Interviewer: A methionine sits amid a helical, largely nonpolar patch on our target, the hemerythrin HHE cation binding domain protein from Nitratifractor.

The target sequence is MFSLFEPKQRKLVKQWKKEHEELVILGEKVIGEYVKNNQEATKRYLKKFVDMAVDHLGSEDIEMFKMLRDTDMNDKKVEELIFQFQNSFKDTKMTLMKFLAKYVRDDAQFDEEFFDTFQNILEILKERINYEEDNLYLYLSLS

The starting minibinder, 74 residues long, is NKKDELKKEVIKYLKENQDKSKEEILKEIEKLRKKYGVYHFSIAVITLQAAMILGLEPNFEIEDGNLVVYPLNK

Structure prediction before any mutation:
Amino acid sequence: MFSLFEPKQRKLVKQWKKEHEELVILGEKVIGEYVKNNQEATKRYLKKFVDMAVDHLGSEDIEMFKMLRDTDMNDKKVEELIFQFQNSFKDTKMTLMKFLAKYVRDDAQFDEEFFDTFQNILEILKERINYEEDNLYLYLSLS
Amino acid sequence: NKKDELKKEVIKYLKENQDKSKEEILKEIEKLRKKYGVYHFSIAVITLQAAMILGLEPNFEIEDGNLVVYPLNK
Repeated sequence: MFSLFEPKQRKLVKQWKKEHEELVILGEKVIGEYVKNNQEATKRYLKKFVDMAVDHLGSEDIEMFKMLRDTDMNDKKVEELIFQFQNSFKDTKMTLMKFLAKYVRDDAQFDEEFFDTFQNILEILKERINYEEDNLYLYLSLS
Repeated sequence: NKKDELKKEVIKYLKENQDKSKEEILKEIEKLRKKYGVYHFSIAVITLQAAMILGLEPNFEIEDGNLVVYPLNK
């Protein structure tokens, strides 16, 4: 049944693409407010960034790979793409968790180590976003 | 919101049950995850936040493809 999979899957991919744009904007706002020495605004944007990133990554872990495995084109190429993605970005969530263990506290002070570490996290996220949009989402019959 | 309520329940459980094993903690956390209908990564982050509030060692690893957090006393 061709139509049974398309509306929901397209809606999810569109939602994830929107979240990608918002995550990059929020990440840049964290950097921008840090550079302005605004610790309070840095904390606010960081909390928003983290909340969205956690939900986004959690949703993709469940829904994206389910959709990839359920396609009628469920062949060796799909399995290879999933393997390459998982191998390339397997540590994204662990890296974010280690960062959060240091900086999620309400009384956190954002030092130079914070800035360097967050820039690395944002770079990793941007690389993952590009891979998903260039390889995985195109494969999922984008609207 | 439901994530704030879930976080409060996780904090309460961890505060009152600091003598529990890794397995007991993970079982209760999974029960709470299902009760609130959140993703595995979401409850992992909420549990980390609870551990940091309580001063517990967060301890986390990959279990069956999911990142899990099991806070223990230092």

How do they meet?

Designer: Nothing here is measured in a lab: structures and outcomes alike are computed predictions. That methionine, target M97, touches binder F41 and L48 from helix 3, and F60 and L67 from the two strands. Binder Y39 reaches from a loop to target G58, S59 and I62, while binder K3, on helix 1, forms salt bridges with target D51 and D55.

Interviewer: I need a binder at least as good as the start. Does a candidate with K3A, L48I, F60M and L67I clear that bar?

Designer: No, it is predicted to fall far short, with no reliable pose. Alanine cannot keep K3's salt bridges, and three side chains around target M97 change shape, so the blame cannot be assigned.

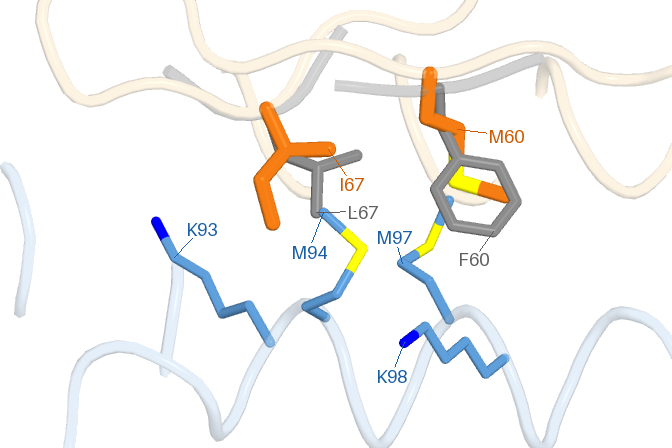
Binder F60M and L67I, overlaid on the earlier pose, with old side chains gray, new ones orange, and target K93, M94, M97 and K98 blue. In every panel, a dashed line is a polar contact in that particular model; the discussion ignores those that don't recur across predictions.

Interviewer: Characterise the binding outcome of Y39A, L48K, F60L and E61P.

Designer: Greatly impaired, the prediction says, and the binder's placement is uncertain. Plausible costs include losing two contacting rings, putting charge against target M97 and L100, and straining strand 1 with proline.

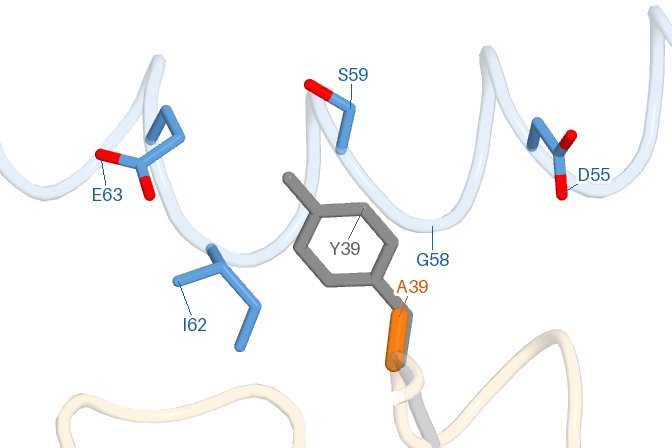
Binder Y39A, overlaid on the earlier pose, with target G58, S59 and I62.

Interviewer: With K3R, Y39S, F41W and A44M, would the complex be more or less stable?

Designer: Much less stable, as modelled, with no dependable contacts to read. F41 normally nestles among target V54, L57, K93, L96 and M97, and enlarging both it and nearby binder A44 may crowd that pocket.

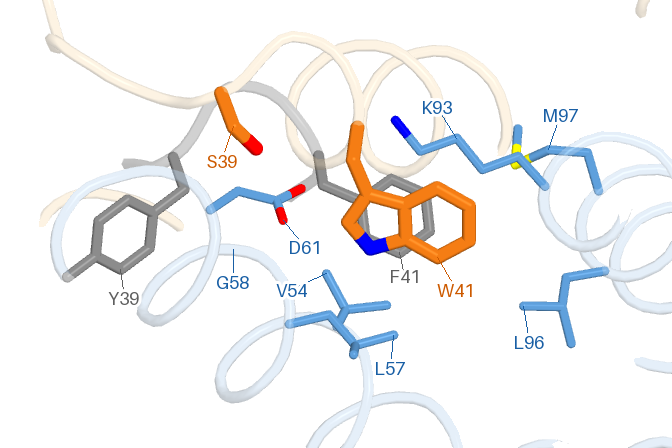
Binder F41W and Y39S with target V54, L57, G58 and M97.

Interviewer: Does S42V with Q49E at least match the start?

Designer: Yes, it is predicted to surpass it, and becomes the best design so far. On helix 3, serine only grazes target V54 and D55, whereas valine packs against V54, plausibly extending the nonpolar interface. E49 brushes target V104 just as glutamine does, and binder Y39 gains a hydrogen bond to target E63. Both mutations carry forward, though neither can claim sole credit.

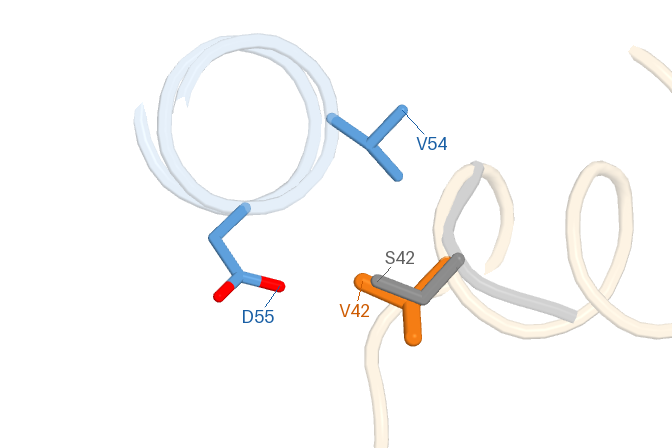
Binder S42V with target V54 and D55.

Interviewer: On that background, what do Y39V and F60Y do to binding?

Designer: They sharply impair predicted binding. Valine keeps target G58 and I62 but loses S59 and the hydrogen bond to E63, while Y60 loses target K98. Tyrosine's reach and hydroxyl may matter in the loop.

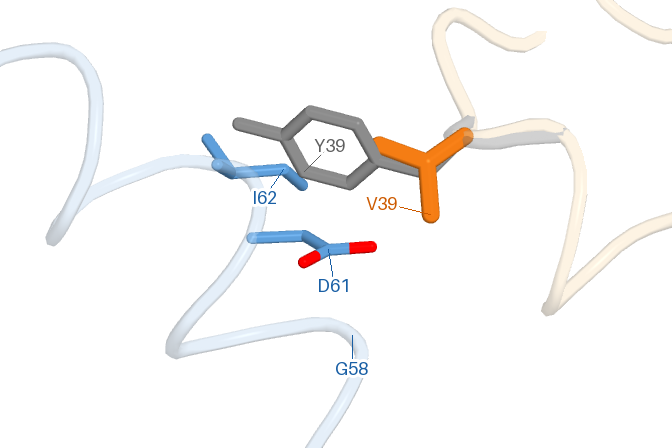
Binder Y39V, with the old binder overlaid on the new pose, and target G58, D61 and I62.

Interviewer: Would L48W and E61I make the complex more or less stable?

Designer: Far less stable, by prediction. Leucine touches target M97, L100 and A101, but tryptophan keeps only M97, and binder F60 loses target M97 and K98. Position 61 has no consistent contact either way, so I suspect the bulky ring.

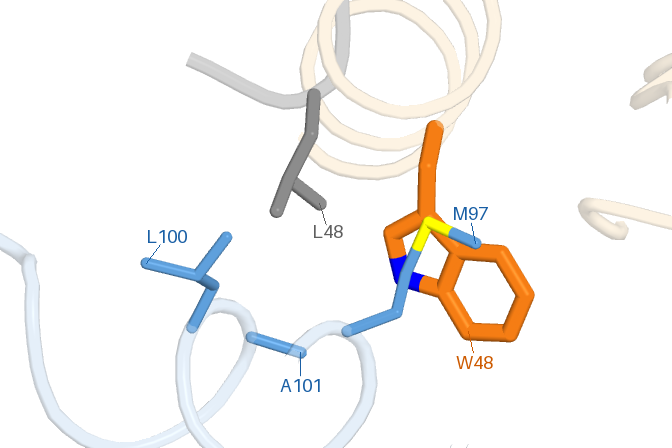
Binder L48W with target M97, L100 and A101.

Interviewer: Does a candidate with Y39S, F41L, V42A and L48A equal the best design so far?

Designer: No, it is expected to fall far below it, and no trustworthy pose emerges. Four contacting side chains shrink together, probably removing much of the surface that covers the target's helices.

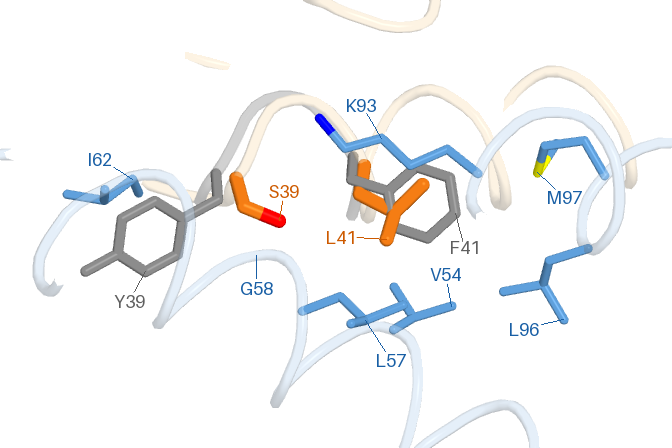
Binder F41L and Y39S with target V54, L57, I62 and M97.

Interviewer: How would you describe binding with V45F, L48F, E49Q and I62V?

Designer: Severely impaired in the prediction. F45 adds target V50 to valine's contacts with V54, M97 and L100. However, F48 loses target L100, Q49 leaves target V104, and V62 trades target M94 for K90. Binder F41 also loses target L96, so the new rings may prop helix 3 out of place.

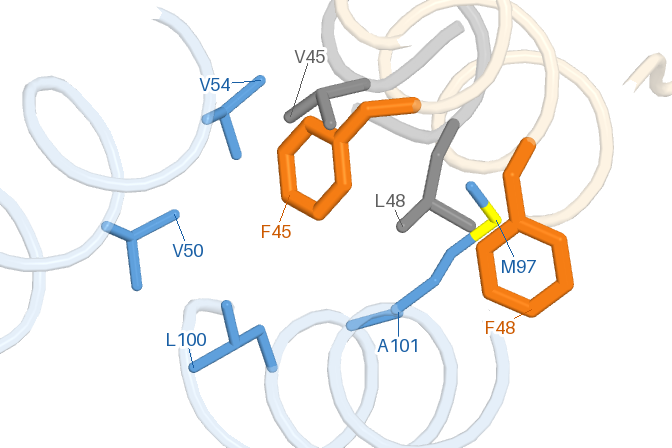
Binder V45F and L48F with target V50, V54, M97 and L100.

Interviewer: If V42W, A44V, V45Y and L48A went in, how would the complex's stability change?

Designer: It is predicted to drop steeply, leaving the pose unresolved. Large rings replace two compact valines against target V54, while L48 is cut short, which probably spoils the shape of the helix face.

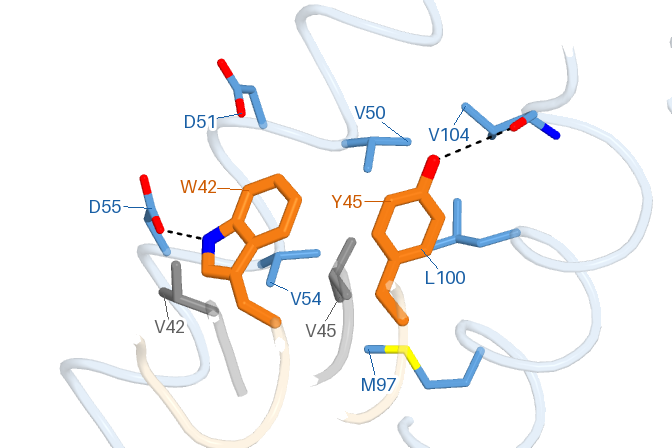
Binder V45Y and V42W with target V50, V54, D55 and L100.

Interviewer: Do Y39S, F41L, L48A and M52E together clear the bar?

Designer: No, the computed result is far worse, without a credible pose. Three contacting side chains shrink again. Glutamate could in principle pair with target R105, which M52 skims, but there is no sign of a rescue.

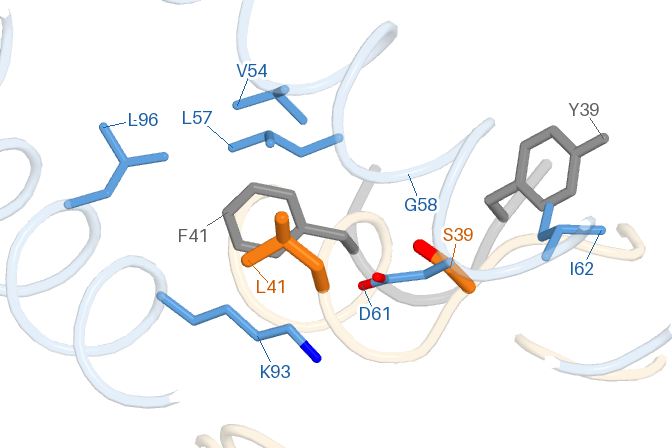
Binder F41L and Y39S with target V54, L57, G58 and I62.

Interviewer: Characterise binding with L26Q, M52L, F60I and L67V.

Designer: Essentially unchanged, as predicted, and these mutations are not kept. L52 sits more firmly on target A101 and R105, while I60 gives up target K98 and V67 gives up target M94. Both still touch target M97, suggesting that the strands tolerate smaller nonpolar residues. Position 26, on helix 2, makes no lasting contact.

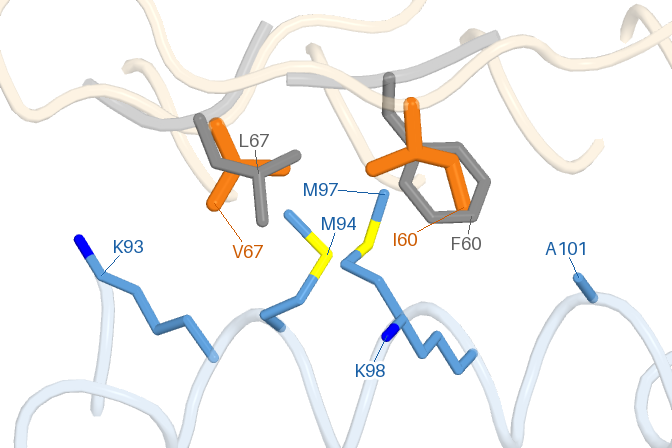
Binder F60I and L67V with target K93, M94, M97 and K98.

Interviewer: Would the complex be more or less stable with F41Y and L48F?

Designer: Much less stable, as computed. Y41 gains a hydrogen bond to the backbone of target K93 but loses L96 and M97, and F48 again loses target L100. One new polar bond apparently cannot repay the lost nonpolar packing.

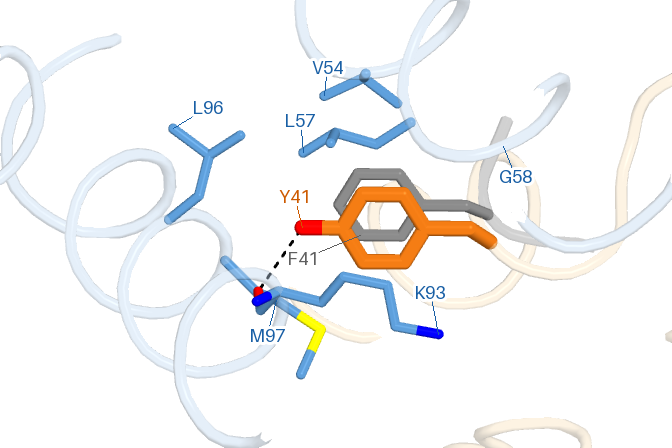
Binder F41Y with target L57, K93, L96 and M97.

Interviewer: Is E49L with L67R at least as good as the best design so far?

Designer: No, it is predicted to be far worse, with no clear placement. On strand 2, L67 lies against target K93, M94 and M97, so arginine would bring positive charge near a lysine and two methionines. E49L may contribute too.

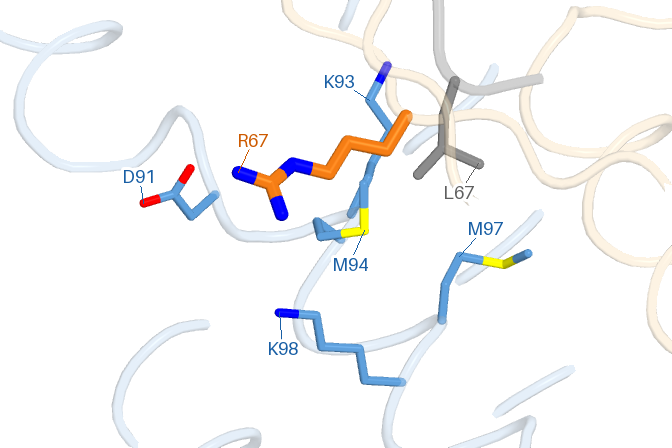
Binder L67R, overlaid on the earlier pose, with target K93, M94 and M97.

Interviewer: What is the binding outcome of L14M and F41L?

Designer: Predicted binding is impaired. L41 keeps target V54, L57 and K93 and adds G58, but no longer reaches L96 or M97. Binder Y39 also loses its hydrogen bond, and binder F60 slips off target K98. Position 14, on helix 1, has no regular target contact, so the missing ring is the likelier cause.

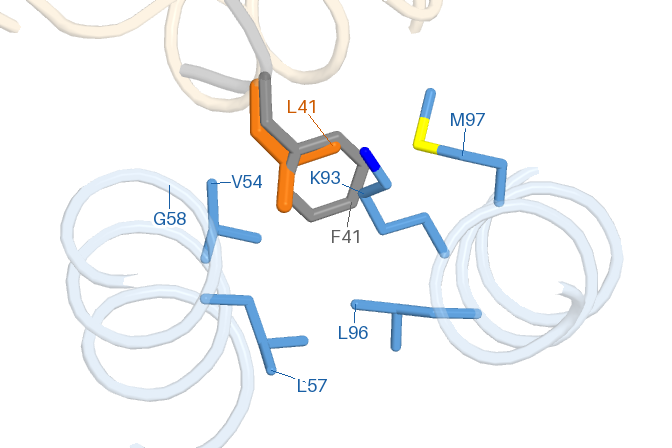
Binder F41L with target V54, L57, L96 and M97.

Interviewer: If M52A, F60I, N66Y and N73K went in, would the complex be more or less stable?

Designer: More stable, by prediction, so all four carry forward into the best design so far. The contacts do not explain the gain. A52 only grazes target V104, and I60 keeps target M94 and M97 while losing K98. Y66 brushes target I62 as asparagine does, and loop position 73 stays uninvolved.

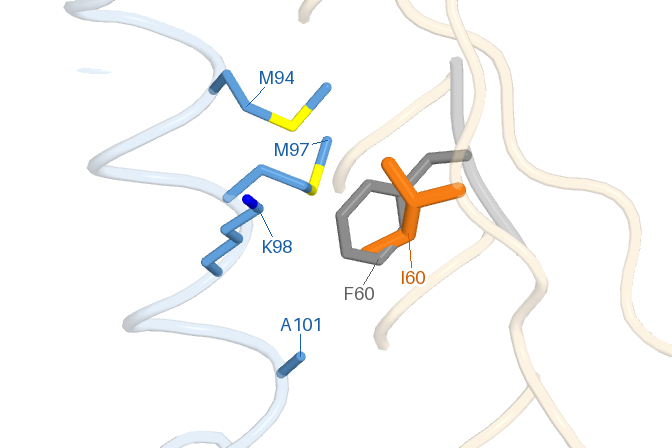
Binder F60I with target M94, M97, K98 and A101.

Interviewer: Does a candidate with K3W, F41W, Y66L and V69Y meet that new standard?

Designer: No, it is expected to miss by a wide margin, and its pose is unreliable. W3 cannot form salt bridges with target D51 and D55, while W41 and Y69 may crowd the area around target M97.

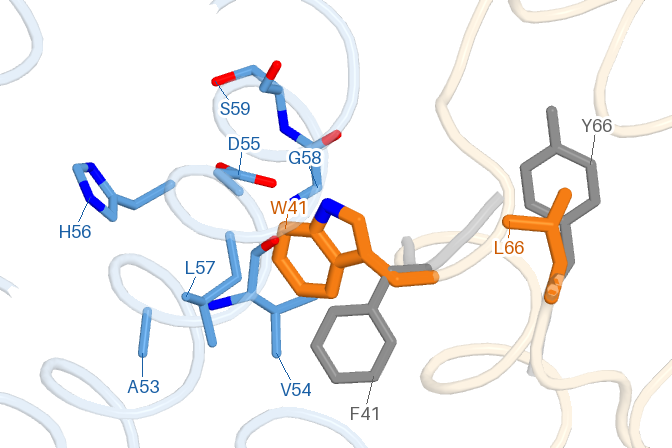
Binder F41W and Y66L, overlaid on the earlier pose, with target V54, D55, L57 and G58.

Interviewer: Describe binding with Y39P, F41E, V45W and L67Y.

Designer: Heavily impaired, as modelled. E41 forms a salt bridge with target K93, but abandons phenylalanine's nonpolar contacts and approaches the like charge of target D61. P39 loses the hydrogen bond to target E63. W45 touches more of the target and Y67 hydrogen bonds to the backbone of target K90, but these gains apparently cannot compensate.

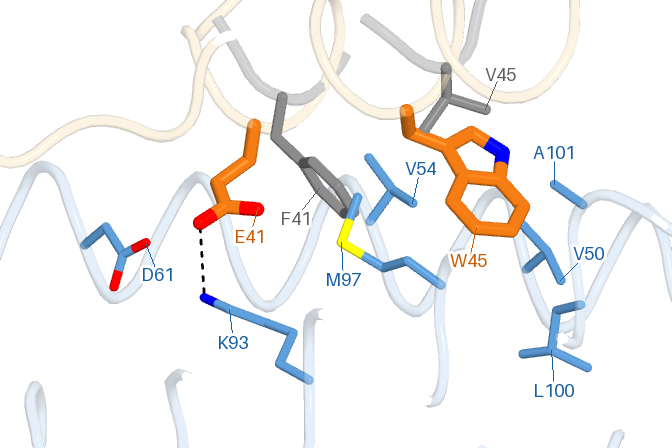
Binder F41E and V45W with target V54, D61, K93 and L100.

Interviewer: Would F41Q and V45N raise or lower the complex's stability?

Designer: They greatly lower its predicted stability. Q41 loses target L57, L96 and M97, and N45 loses target M97 and L100. The salt bridge to target D51 and the hydrogen bond to target E63 also go, although new contacts appear elsewhere. Amides are costly to pull out of water, which probably makes them poor partners for this greasy patch.

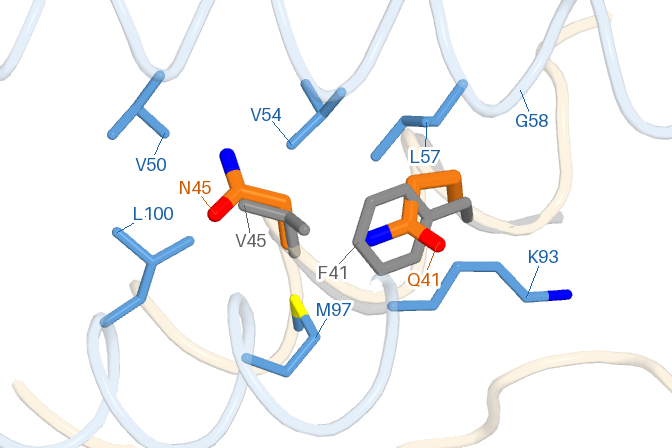
Binder F41Q and V45N with target V54, L57, M97 and L100.

Interviewer: Does E30D with L67V clear the bar?

Designer: Yes, it roughly matches the best design so far in the prediction, but does not replace it. V67 keeps target K93 and M94 and adds M97, while position 30, on helix 2, makes no consistent contact. Valine again seems an adequate substitute on this strand.

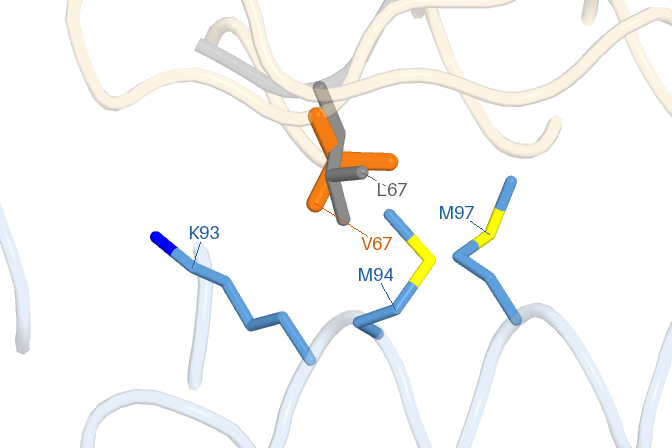
Binder L67V with target K93, M94 and M97.

Interviewer: Which design comes out best overall?

Designer: The one carrying S42V, Q49E, M52A, F60I, N66Y and N73K. It is predicted to bind far better than the start, with a confidently modelled interface in which E49 rests against target V104.

Its sequence is NKKDELKKEVIKYLKENQDKSKEEILKEIEKLRKKYGVYHFVIAVITLEAAAILGLEPNIEIEDGYLVVYPLKK

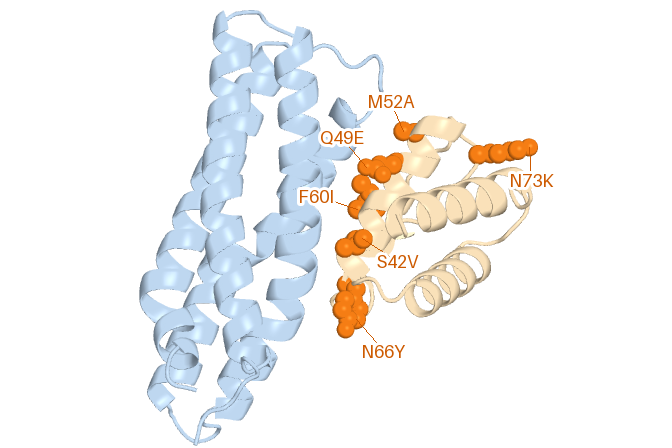
The whole final complex, with the target pale blue, the binder pale orange, and side chains that differ from the start as orange spheres.

Interviewer: What does this target want from a binder?

Designer: The predictions favor a closely fitted nonpolar face over target V54, M97 and L100. On binder helix 3, that means phenylalanine at 41, compact valines at 42 and 45, and leucine at 48. On the strands, they favor nonpolar residues around target M94, with some latitude: phenylalanine or isoleucine at 60, isoleucine at 62, and leucine or valine at 67. Polar contacts suit the rim, where binder K3 pairs with target D51 and D55, and binder Y39 hydrogen bonds to target E63. Binder position 52 can be small.

Since every candidate combines mutations, these preferences are inferences. Still, the predictions argue against shrinking Y39, replacing F41, placing large rings at binder positions 45 or 48, or putting charges and amides into the nonpolar centre, even when they add a hydrogen bond or salt bridge.